# Sequence changes in a minibinder against a Methanospirillum DNA polymerase beta-like region

The target was the DNA polymerase beta-like region from Methanospirillum.

Target sequence: MDTQAVDEVIDWFCRKLEESGIRVTMIVLFGSYAKNRISQHSDIDLAVITPDFENVHILDRIPMVSEAEWSTVRKFNVPLDLILLTPEEYEQEDSIRMSFVRQGKCMPVHA

Starting binder sequence: DEDEDESEDEFYRRVFRRKRERAEALFREYGVPFYVVEVDPPTGFARRRGNNLYVYFGPGRALRVPLN

Backbone model:
């Protein structure tokens, strides 16, 4: 999948998140797709940053994005690997996972 | 490009296997119990139903996590 195709996937996913009532502040592309080092079984690694996750436990965040993720995977036949963050967590969390996200590319959000 | 001919069934089997693996790792990280259950076929990857989270990982199967 090339860079233009990845942009289409992310645009669709963001639209589906908005349709589910989620205010998307930022999508960060990281991992192999951000580095343009894609194998045939690579997931698209995305961080979803929204204030709608504030005071929501991680286990309750998962179903909030599930329909959007499902719709995207069905439309494009490419798996997503999601990290679900508040803006505060994105700015302040110090973890191995966040080091990968910080190396990523902030994607345009057109909602 | 040797795997571009992956069947739809093989694709979803791989997707669900990865979803199960990642979900189990997350549940272990947070110290929460989870159980394999039979469910009706899903229309998504996860759903909250009452006080349970269901994470689907195959035809008719999910991980059930009690939330209380």
């Amino acid at each position: 999948m090339d860079t233009q195709a990845v942009d289409e996937v992310i645009d669709w996913f963001c639209r589906k998140l908005e349709e589910s009532g989620i205010r998307v502040t930022m999508i960060v592309l990281f991992g192999s797709y951000a580095k343009n080092r894609i194998s045939q079984h690579s997931d698209i690694d995305l961080a979803v940053i929204t204030p709608d996750f504030e005071n929501v436990h991680i286990l309750d965040r998962i179903p909030m994005v599930s329909e959007a993720e499902w719709s995207t995977v069905r439309k494009f036949n490419v798996p997503l690997d999601l990290i679900l963050l508040t803006p505060e967590e994105y700015e302040q969390e110090d973890s191995i996972r966040m080091s990968f996200v910080r190396q990523g590319k902030c994607m345009p959000v057109h909602a | 490009d040797e795997d571009e001919d992956e069947s739809e069934d093989e694709f979803y089997r791989r997707v669900f296997r990865r979803k199960r693996e990642r979900a189990e790792a997350l549940f272990r990280e947070y110290g929460v119990p989870f159980y394999v259950v039979e469910v009706d076929p899903p229309t998504g990857f996860a759903r909250r139903r009452g006080n349970n989270l269901y994470v689907y990982f195959g035809p008719g199967r999910a991980l059930r996590v009690p939330l209380n």

All structures and binding effects described here were predicted by computation, and none was measured.

Step 1. F16N/A46Y was predicted to strongly disfavor binding relative to the starting design, the initial reference. Binder Phe16, in the helix, had rested against target Trp70, while binder Ala46, in the second strand, made a backbone hydrogen bond to target Ser66. The variant could not be placed reliably, so lost aromatic packing and crowding by the tyrosine both remained possible causes.

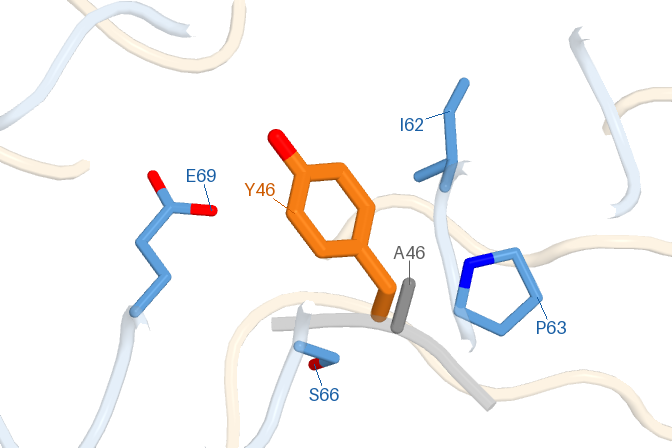
A46Y beside target Ile62, Pro63, Ser66 and Glu69, with the old side chain gray, the new one orange and target residues blue. These views use one predicted model apiece and draw its polar contacts as dashes; the text counts only contacts that most of the models share.

Step 2. D1E/Y30E gave about the same predicted affinity as the reference and was not kept. Binder Glu30 preserved the tyrosine's packing against target His57 and Ile58 and added a hydrogen bond to His57, suggesting that a ring was dispensable there. Binder position 1 lost only a marginal contact with target Gln40.

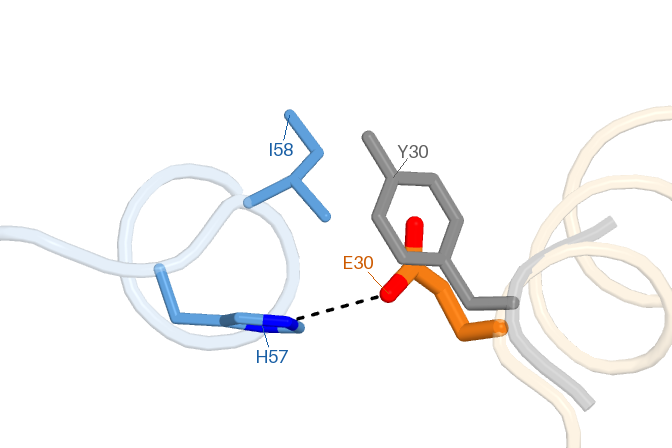
Y30E with target His57 and Ile58.

Step 3. Applied to the reference, D1K/R22Y was predicted to be detrimental. Binder Arg22, in the helix, had formed a salt bridge with target Asp81, which the uncharged tyrosine only grazed. Binder Lys1 made no lasting contact, and binder Arg14 lost its hydrogen bond to target His41. The missing charge pair was a plausible cause.

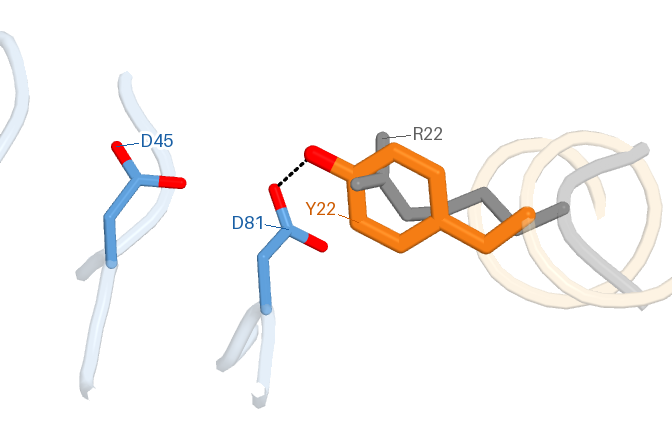
R22Y near target Asp45 and Asp81.

Step 4. The binder carrying L26F/A46Y fell far below the reference in predicted binding. Binder Leu26 had lain against target Ile58, but the variant yielded no dependable complex for comparison. The change shared with step 1 suggested that binder position 46 lacked room for tyrosine, although A46Y was not tested alone.

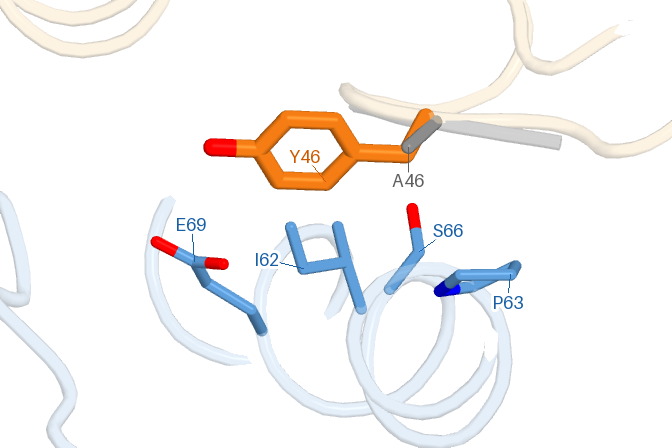
A46Y among target Ile62, Pro63, Ser66 and Glu69.

Step 5. With L26I/F27L, the binder was predicted to bind more loosely. Both helix positions kept their partners, target Ile58 and Leu59 respectively, so the contacts did not explain the decline. Side-chain shape may have mattered on this hydrophobic patch, since isoleucine branches nearer the backbone than leucine, and leucine is smaller than phenylalanine.

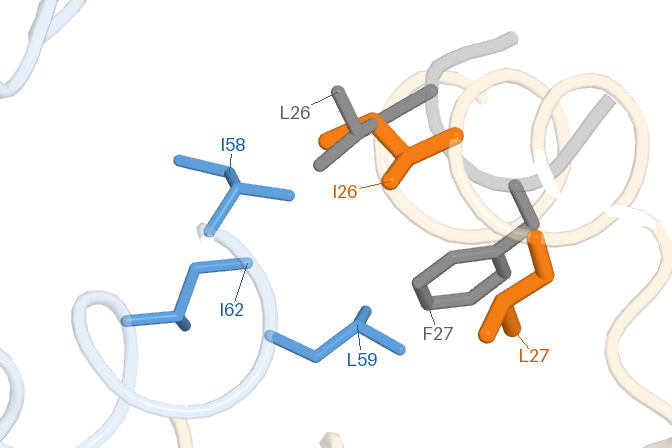
L26I/F27L with target Ile58, Leu59 and Ile62.

Step 6. V39A/V65A was computed to be favorable, and the variant became the reference. Binder Val39, in a loop, had no persistent target contact, and Val65, in the fourth strand, only brushed target Leu59. Neither alanine engaged the target. Binder Leu26 gained packing against Leu59 as Val32 lost it, and binder Phe45 lost its backbone hydrogen bond to target Ser66. The benefit was probably indirect, perhaps through repacking within the binder.

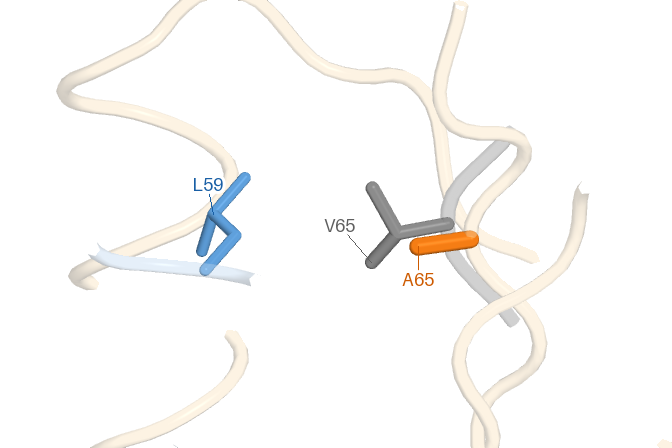
V65A near target Leu59.

Step 7. A46G/R48N, in the binder's second strand, strongly disfavored predicted binding. Gly46 retained the backbone hydrogen bond to target Ser66, but Asn48 lay against target Pro63 in place of the arginine's salt bridge to target Asp60. Binder Arg22 also lost packing against target Asp81. Both the lost charge and a more flexible strand could have contributed.

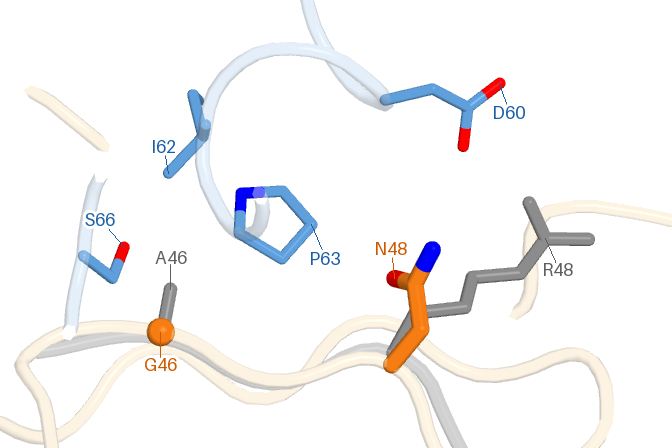
A46G/R48N with target Asp60, Ile62, Pro63 and Ser66.

Step 8. F16R/F45W produced a loss of predicted affinity. Both binder phenylalanines had contacted target Trp70, which Arg16 scarcely reached. Binder Trp45 left target Trp70 and Val73 for Ile62 and Ser66, while staying against Glu69 and hydrogen bonding to it. The new contacts apparently did not compensate for reduced aromatic packing around Trp70.

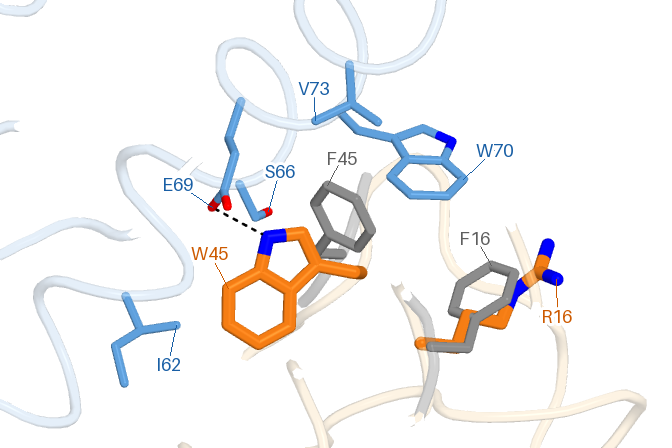
F16R/F45W with target Ile62, Ser66, Glu69, Trp70 and Val73.

Step 9. R18Y/F45Y was predicted to be highly detrimental. Binder position 18 exchanged a salt bridge with target Asp43 for a hydrogen bond to target Asp81. Binder Tyr45 kept target Trp70 but lost Glu69 and Val73. Weaker charge pairing and a poorly accommodated hydroxyl were both plausible, and their effects could not be separated.

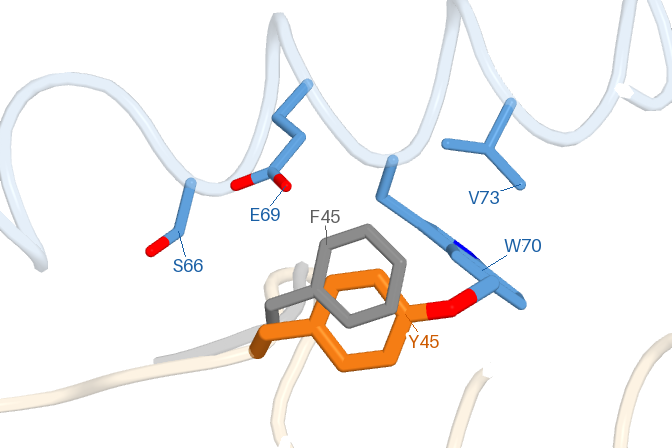
F45Y with target Ser66, Glu69, Trp70 and Val73.

Step 10. The binder carrying the loop changes V32K/T43A/G44P underperformed the reference in predicted binding. Lys32 made fuller contact with target Leu59, as did Pro44 with target Ser66 and Glu67, while Ala43 lost faint contacts with target Glu67 and Trp70. These contacts offered no clear explanation, though a charge beside Leu59 or a stiffened loop may have been costly.

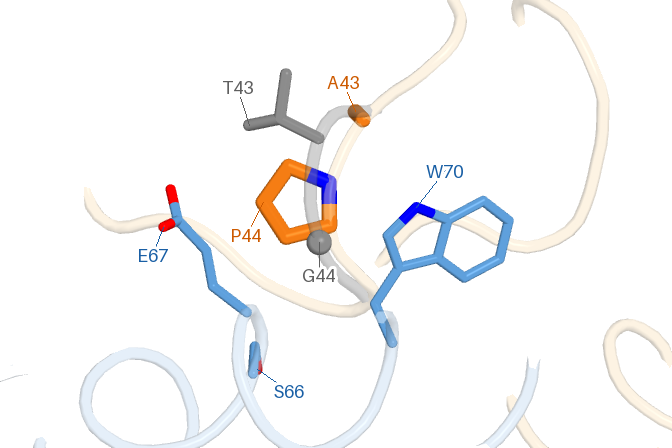
T43A/G44P near target Ser66, Glu67 and Trp70.

Step 11. With R14P/R47Q, modelled binding was looser. Binder Arg14 had lain against target His41 and hydrogen bonded to it, whereas Pro14 made no stable contact. Binder position 47 remained at the fringe of target Pro63. The proline seemed the likelier cause, because it removed contacts and also tends to disrupt a helix.

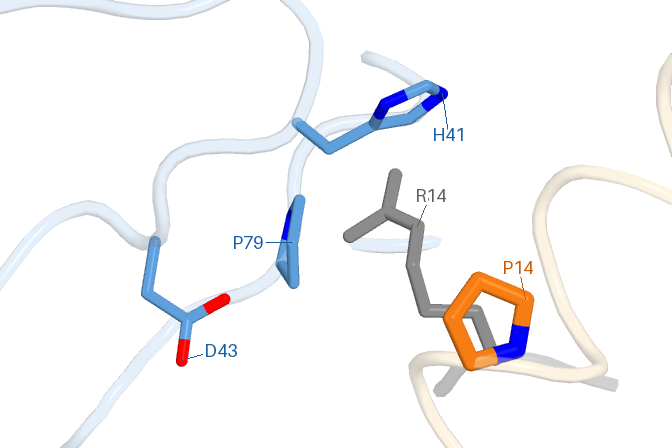
R14P near target His41, Asp43 and Pro79.

Step 12. R22S/F45S was computed to be very unfavorable. Binder Ser22 lost the salt bridge and packing with target Asp81. Binder Ser45 only skimmed target Ser66 and Trp70, where the phenylalanine had covered Glu69, Trp70 and Val73. Serine was probably too short to substitute at either site.

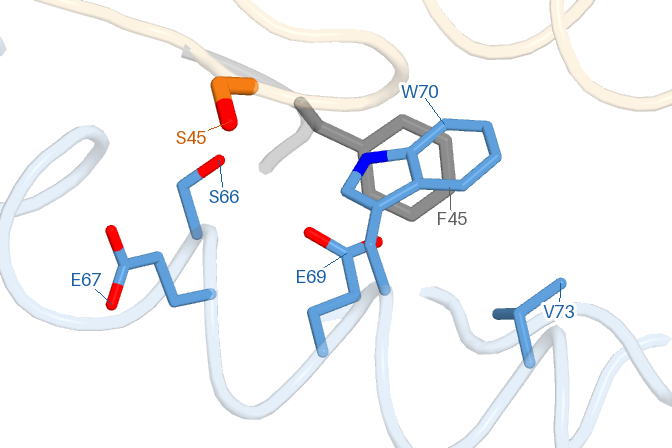
F45S with target Ser66, Glu67, Glu69, Trp70 and Val73.

Step 13. D9E/Y30H/G44R favored predicted binding, and all three changes entered the reference. Where glycine had made only glancing contacts, binder Arg44 settled against target Ser66 and Glu67 and formed a salt bridge with the latter. Binder His30 kept target His57 and Ile58, binder Glu9 stayed out of contact, and binder Tyr12 gained packing against target Arg74. The added charge pair was a reasonable explanation, but it was not isolated.

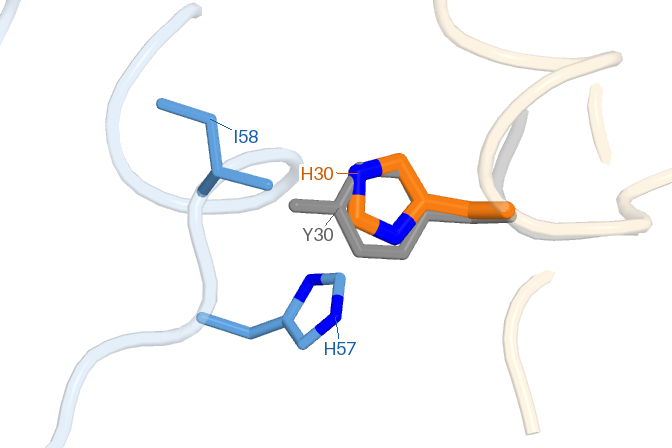
Y30H with target His57 and Ile58.

Step 14. K19R/L53F led to a large loss of predicted affinity. Binder Lys19 had paired with target Glu69, and binder Leu53, in the third strand, had fitted against target Leu59 and Pro63. No reliable binding arrangement emerged. Since the changes preserved charge and hydrophobicity, added bulk at either site was a possible cause.

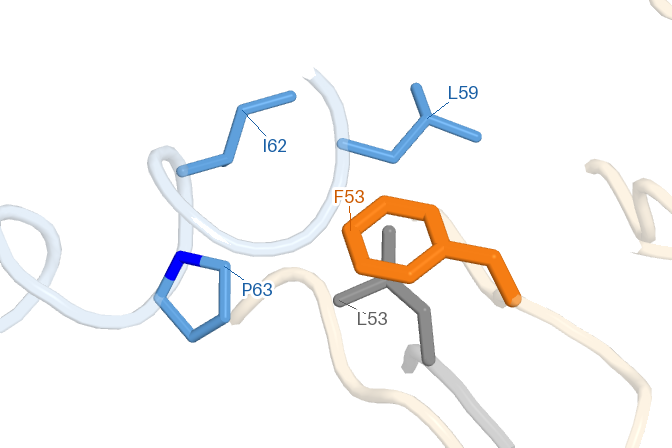
L53F near target Leu59, Ile62 and Pro63.

Step 15. Applied to the reference, H30D/R44H was predicted to be severely detrimental. Binder Asp30 hydrogen bonded to target His57 but no longer reached Ile58, which the longer glutamate had retained in step 2. Binder His44 still touched target Glu67 but lost the salt bridge and the Ser66 contact, and binder Tyr12 left target Arg74. Shorter reach and lost positive charge may both have mattered.

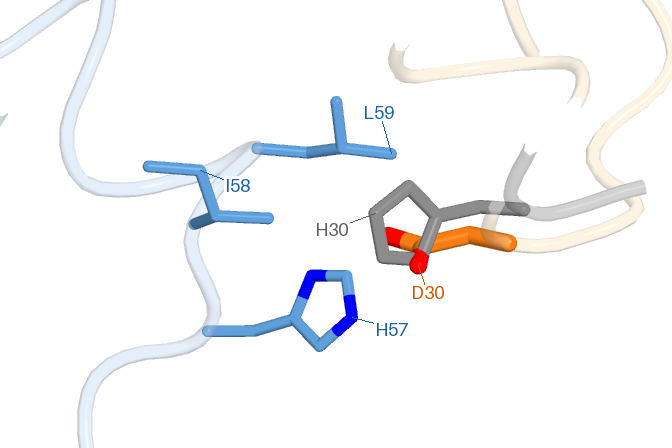
H30D with target His57, Ile58 and Leu59.

Step 16. The binder carrying R44Q/R48Y fell far short of the reference in modelled binding. Gln44 kept the packing against target Ser66 and Glu67, and Tyr48 hydrogen bonded to target Asp60 and contacted Pro63. However, both salt bridges disappeared, and binder Leu53 lost its packing against target Leu59. Neutral contacts appeared to be poor substitutes for charge pairs on this acidic surface.

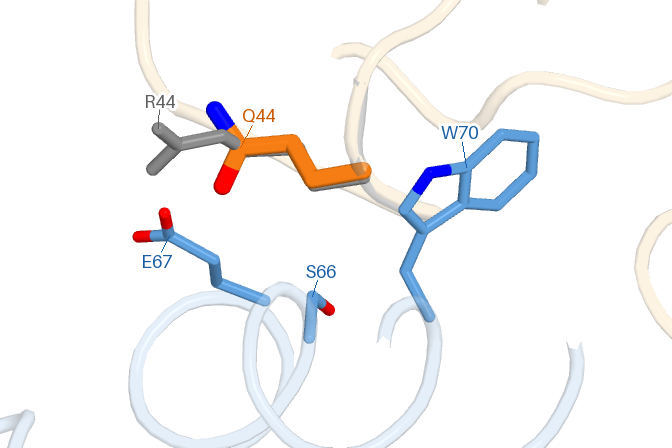
R44Q with target Ser66, Glu67 and Trp70.

Step 17. With D40E/L67F, the binder was predicted to bind more tightly and became the reference. Binder Phe67, near the C terminus, kept target Leu59 and also reached His57, while binder position 40 remained out of contact. Binder His30 gained target Leu59, and binder Ala46 replaced Leu53 against target Pro63. Fuller coverage by the larger ring was a likely contributor, although an effect of D40E could not be excluded.

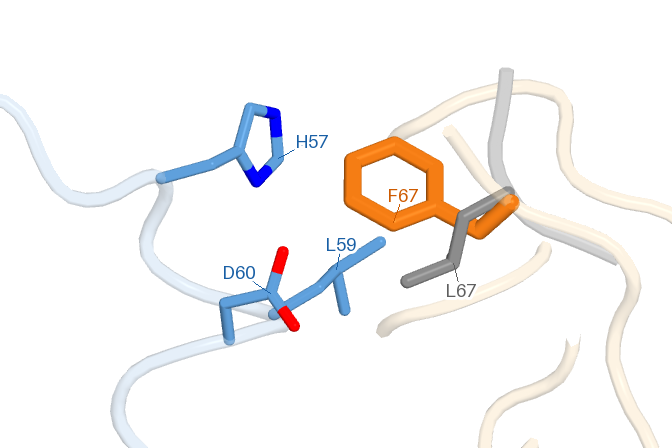
L67F with target His57, Leu59 and Asp60.

Step 18. F45D/F67H was computed to be strongly unfavorable. Binder Phe45 had covered target Glu69, Trp70 and Val73, and binder Phe67 had covered target His57 and Leu59. The variant's position on the target was uncertain. Aspartate may have been repelled by Glu69, and both replacements offered less hydrophobic surface.

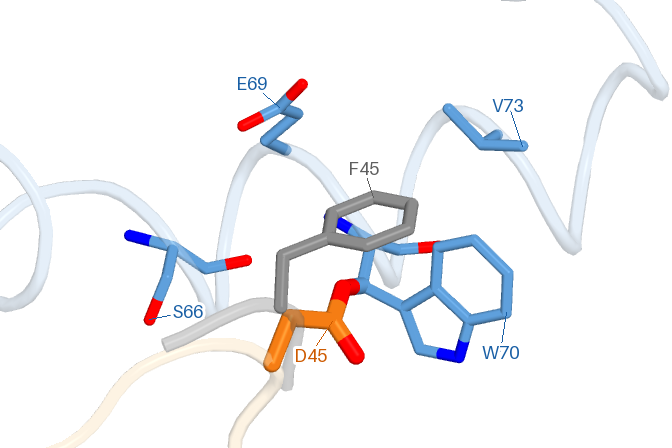
F45D near target Ser66, Glu69, Trp70 and Val73.

Step 19. D3E/V15L/L53D greatly disfavored predicted binding. Binder Asp3 had made a backbone hydrogen bond to target Gln40, while binder Val15 and Leu53 had rested on target Pro79 and Leu59 respectively. No trustworthy complex was obtained. A carboxylate beside hydrophobic Leu59 was a plausible liability, as was extra bulk at Pro79.

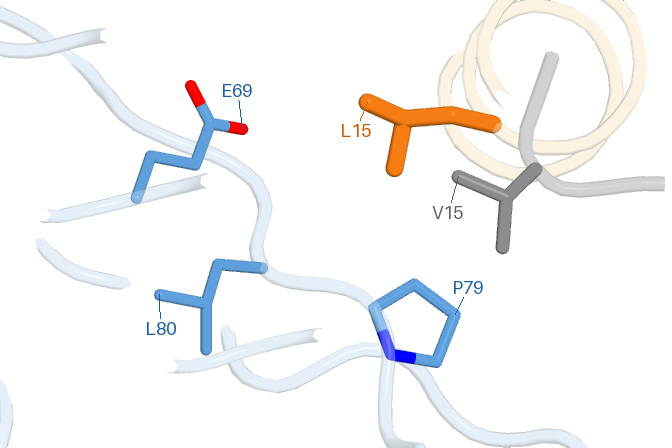
V15L near target Glu69, Pro79 and Leu80.

The best design was that of step 17, which combined D9E/Y30H/V39A/D40E/G44R/V65A/L67F. It was predicted to bind far better than the starting design, and its interface was modelled with confidence.

Final binder sequence: DEDEDESEEEFYRRVFRRKRERAEALFREHGVPFYVVEAEPPTRFARRRGNNLYVYFGPGRALRAPFN

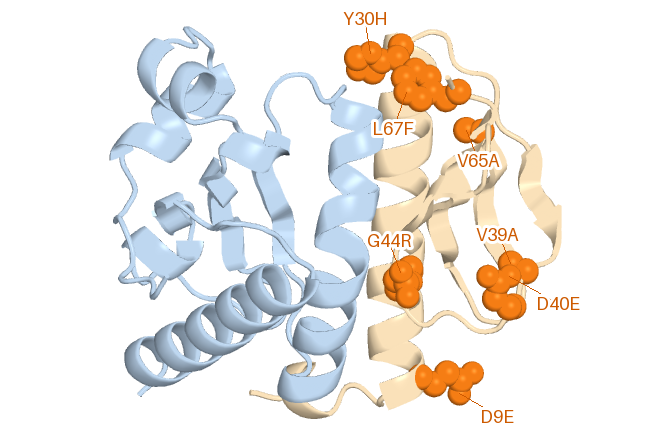
The final complex, with the target pale blue, the binder pale orange and side chains that differ from the start as orange spheres.

Overall, the predictions favored long, positively charged side chains opposite the target's acidic residues. Binder Arg18 paired with target Asp43 and Asp81, and binder Lys19, Arg22, Arg44 and Arg48 paired with target Glu69, Asp81, Glu67 and Asp60 respectively. Binder Arg14 added hydrogen bonding to target His41.

They also favored closely fitted hydrophobic groups on two target patches. Binder Phe16 and Phe45 covered target Trp70, while binder Leu26, Phe27, Leu53 and Phe67 surrounded target Leu59, alongside a residue at binder position 30 long enough to reach target His57 and Ile58. Binder Phe11, which was never varied, and Val15 extended the packing to target Pro79, and the small binder Ala46 sat against target Pro63 and Ser66.

The predictions argued against neutralizing the salt bridges, placing proline in the helix, putting tyrosine at binder position 46, or replacing binder Phe45 or Leu53, even with related residues. Because every step combined changes, these preferences for individual positions remained inferences.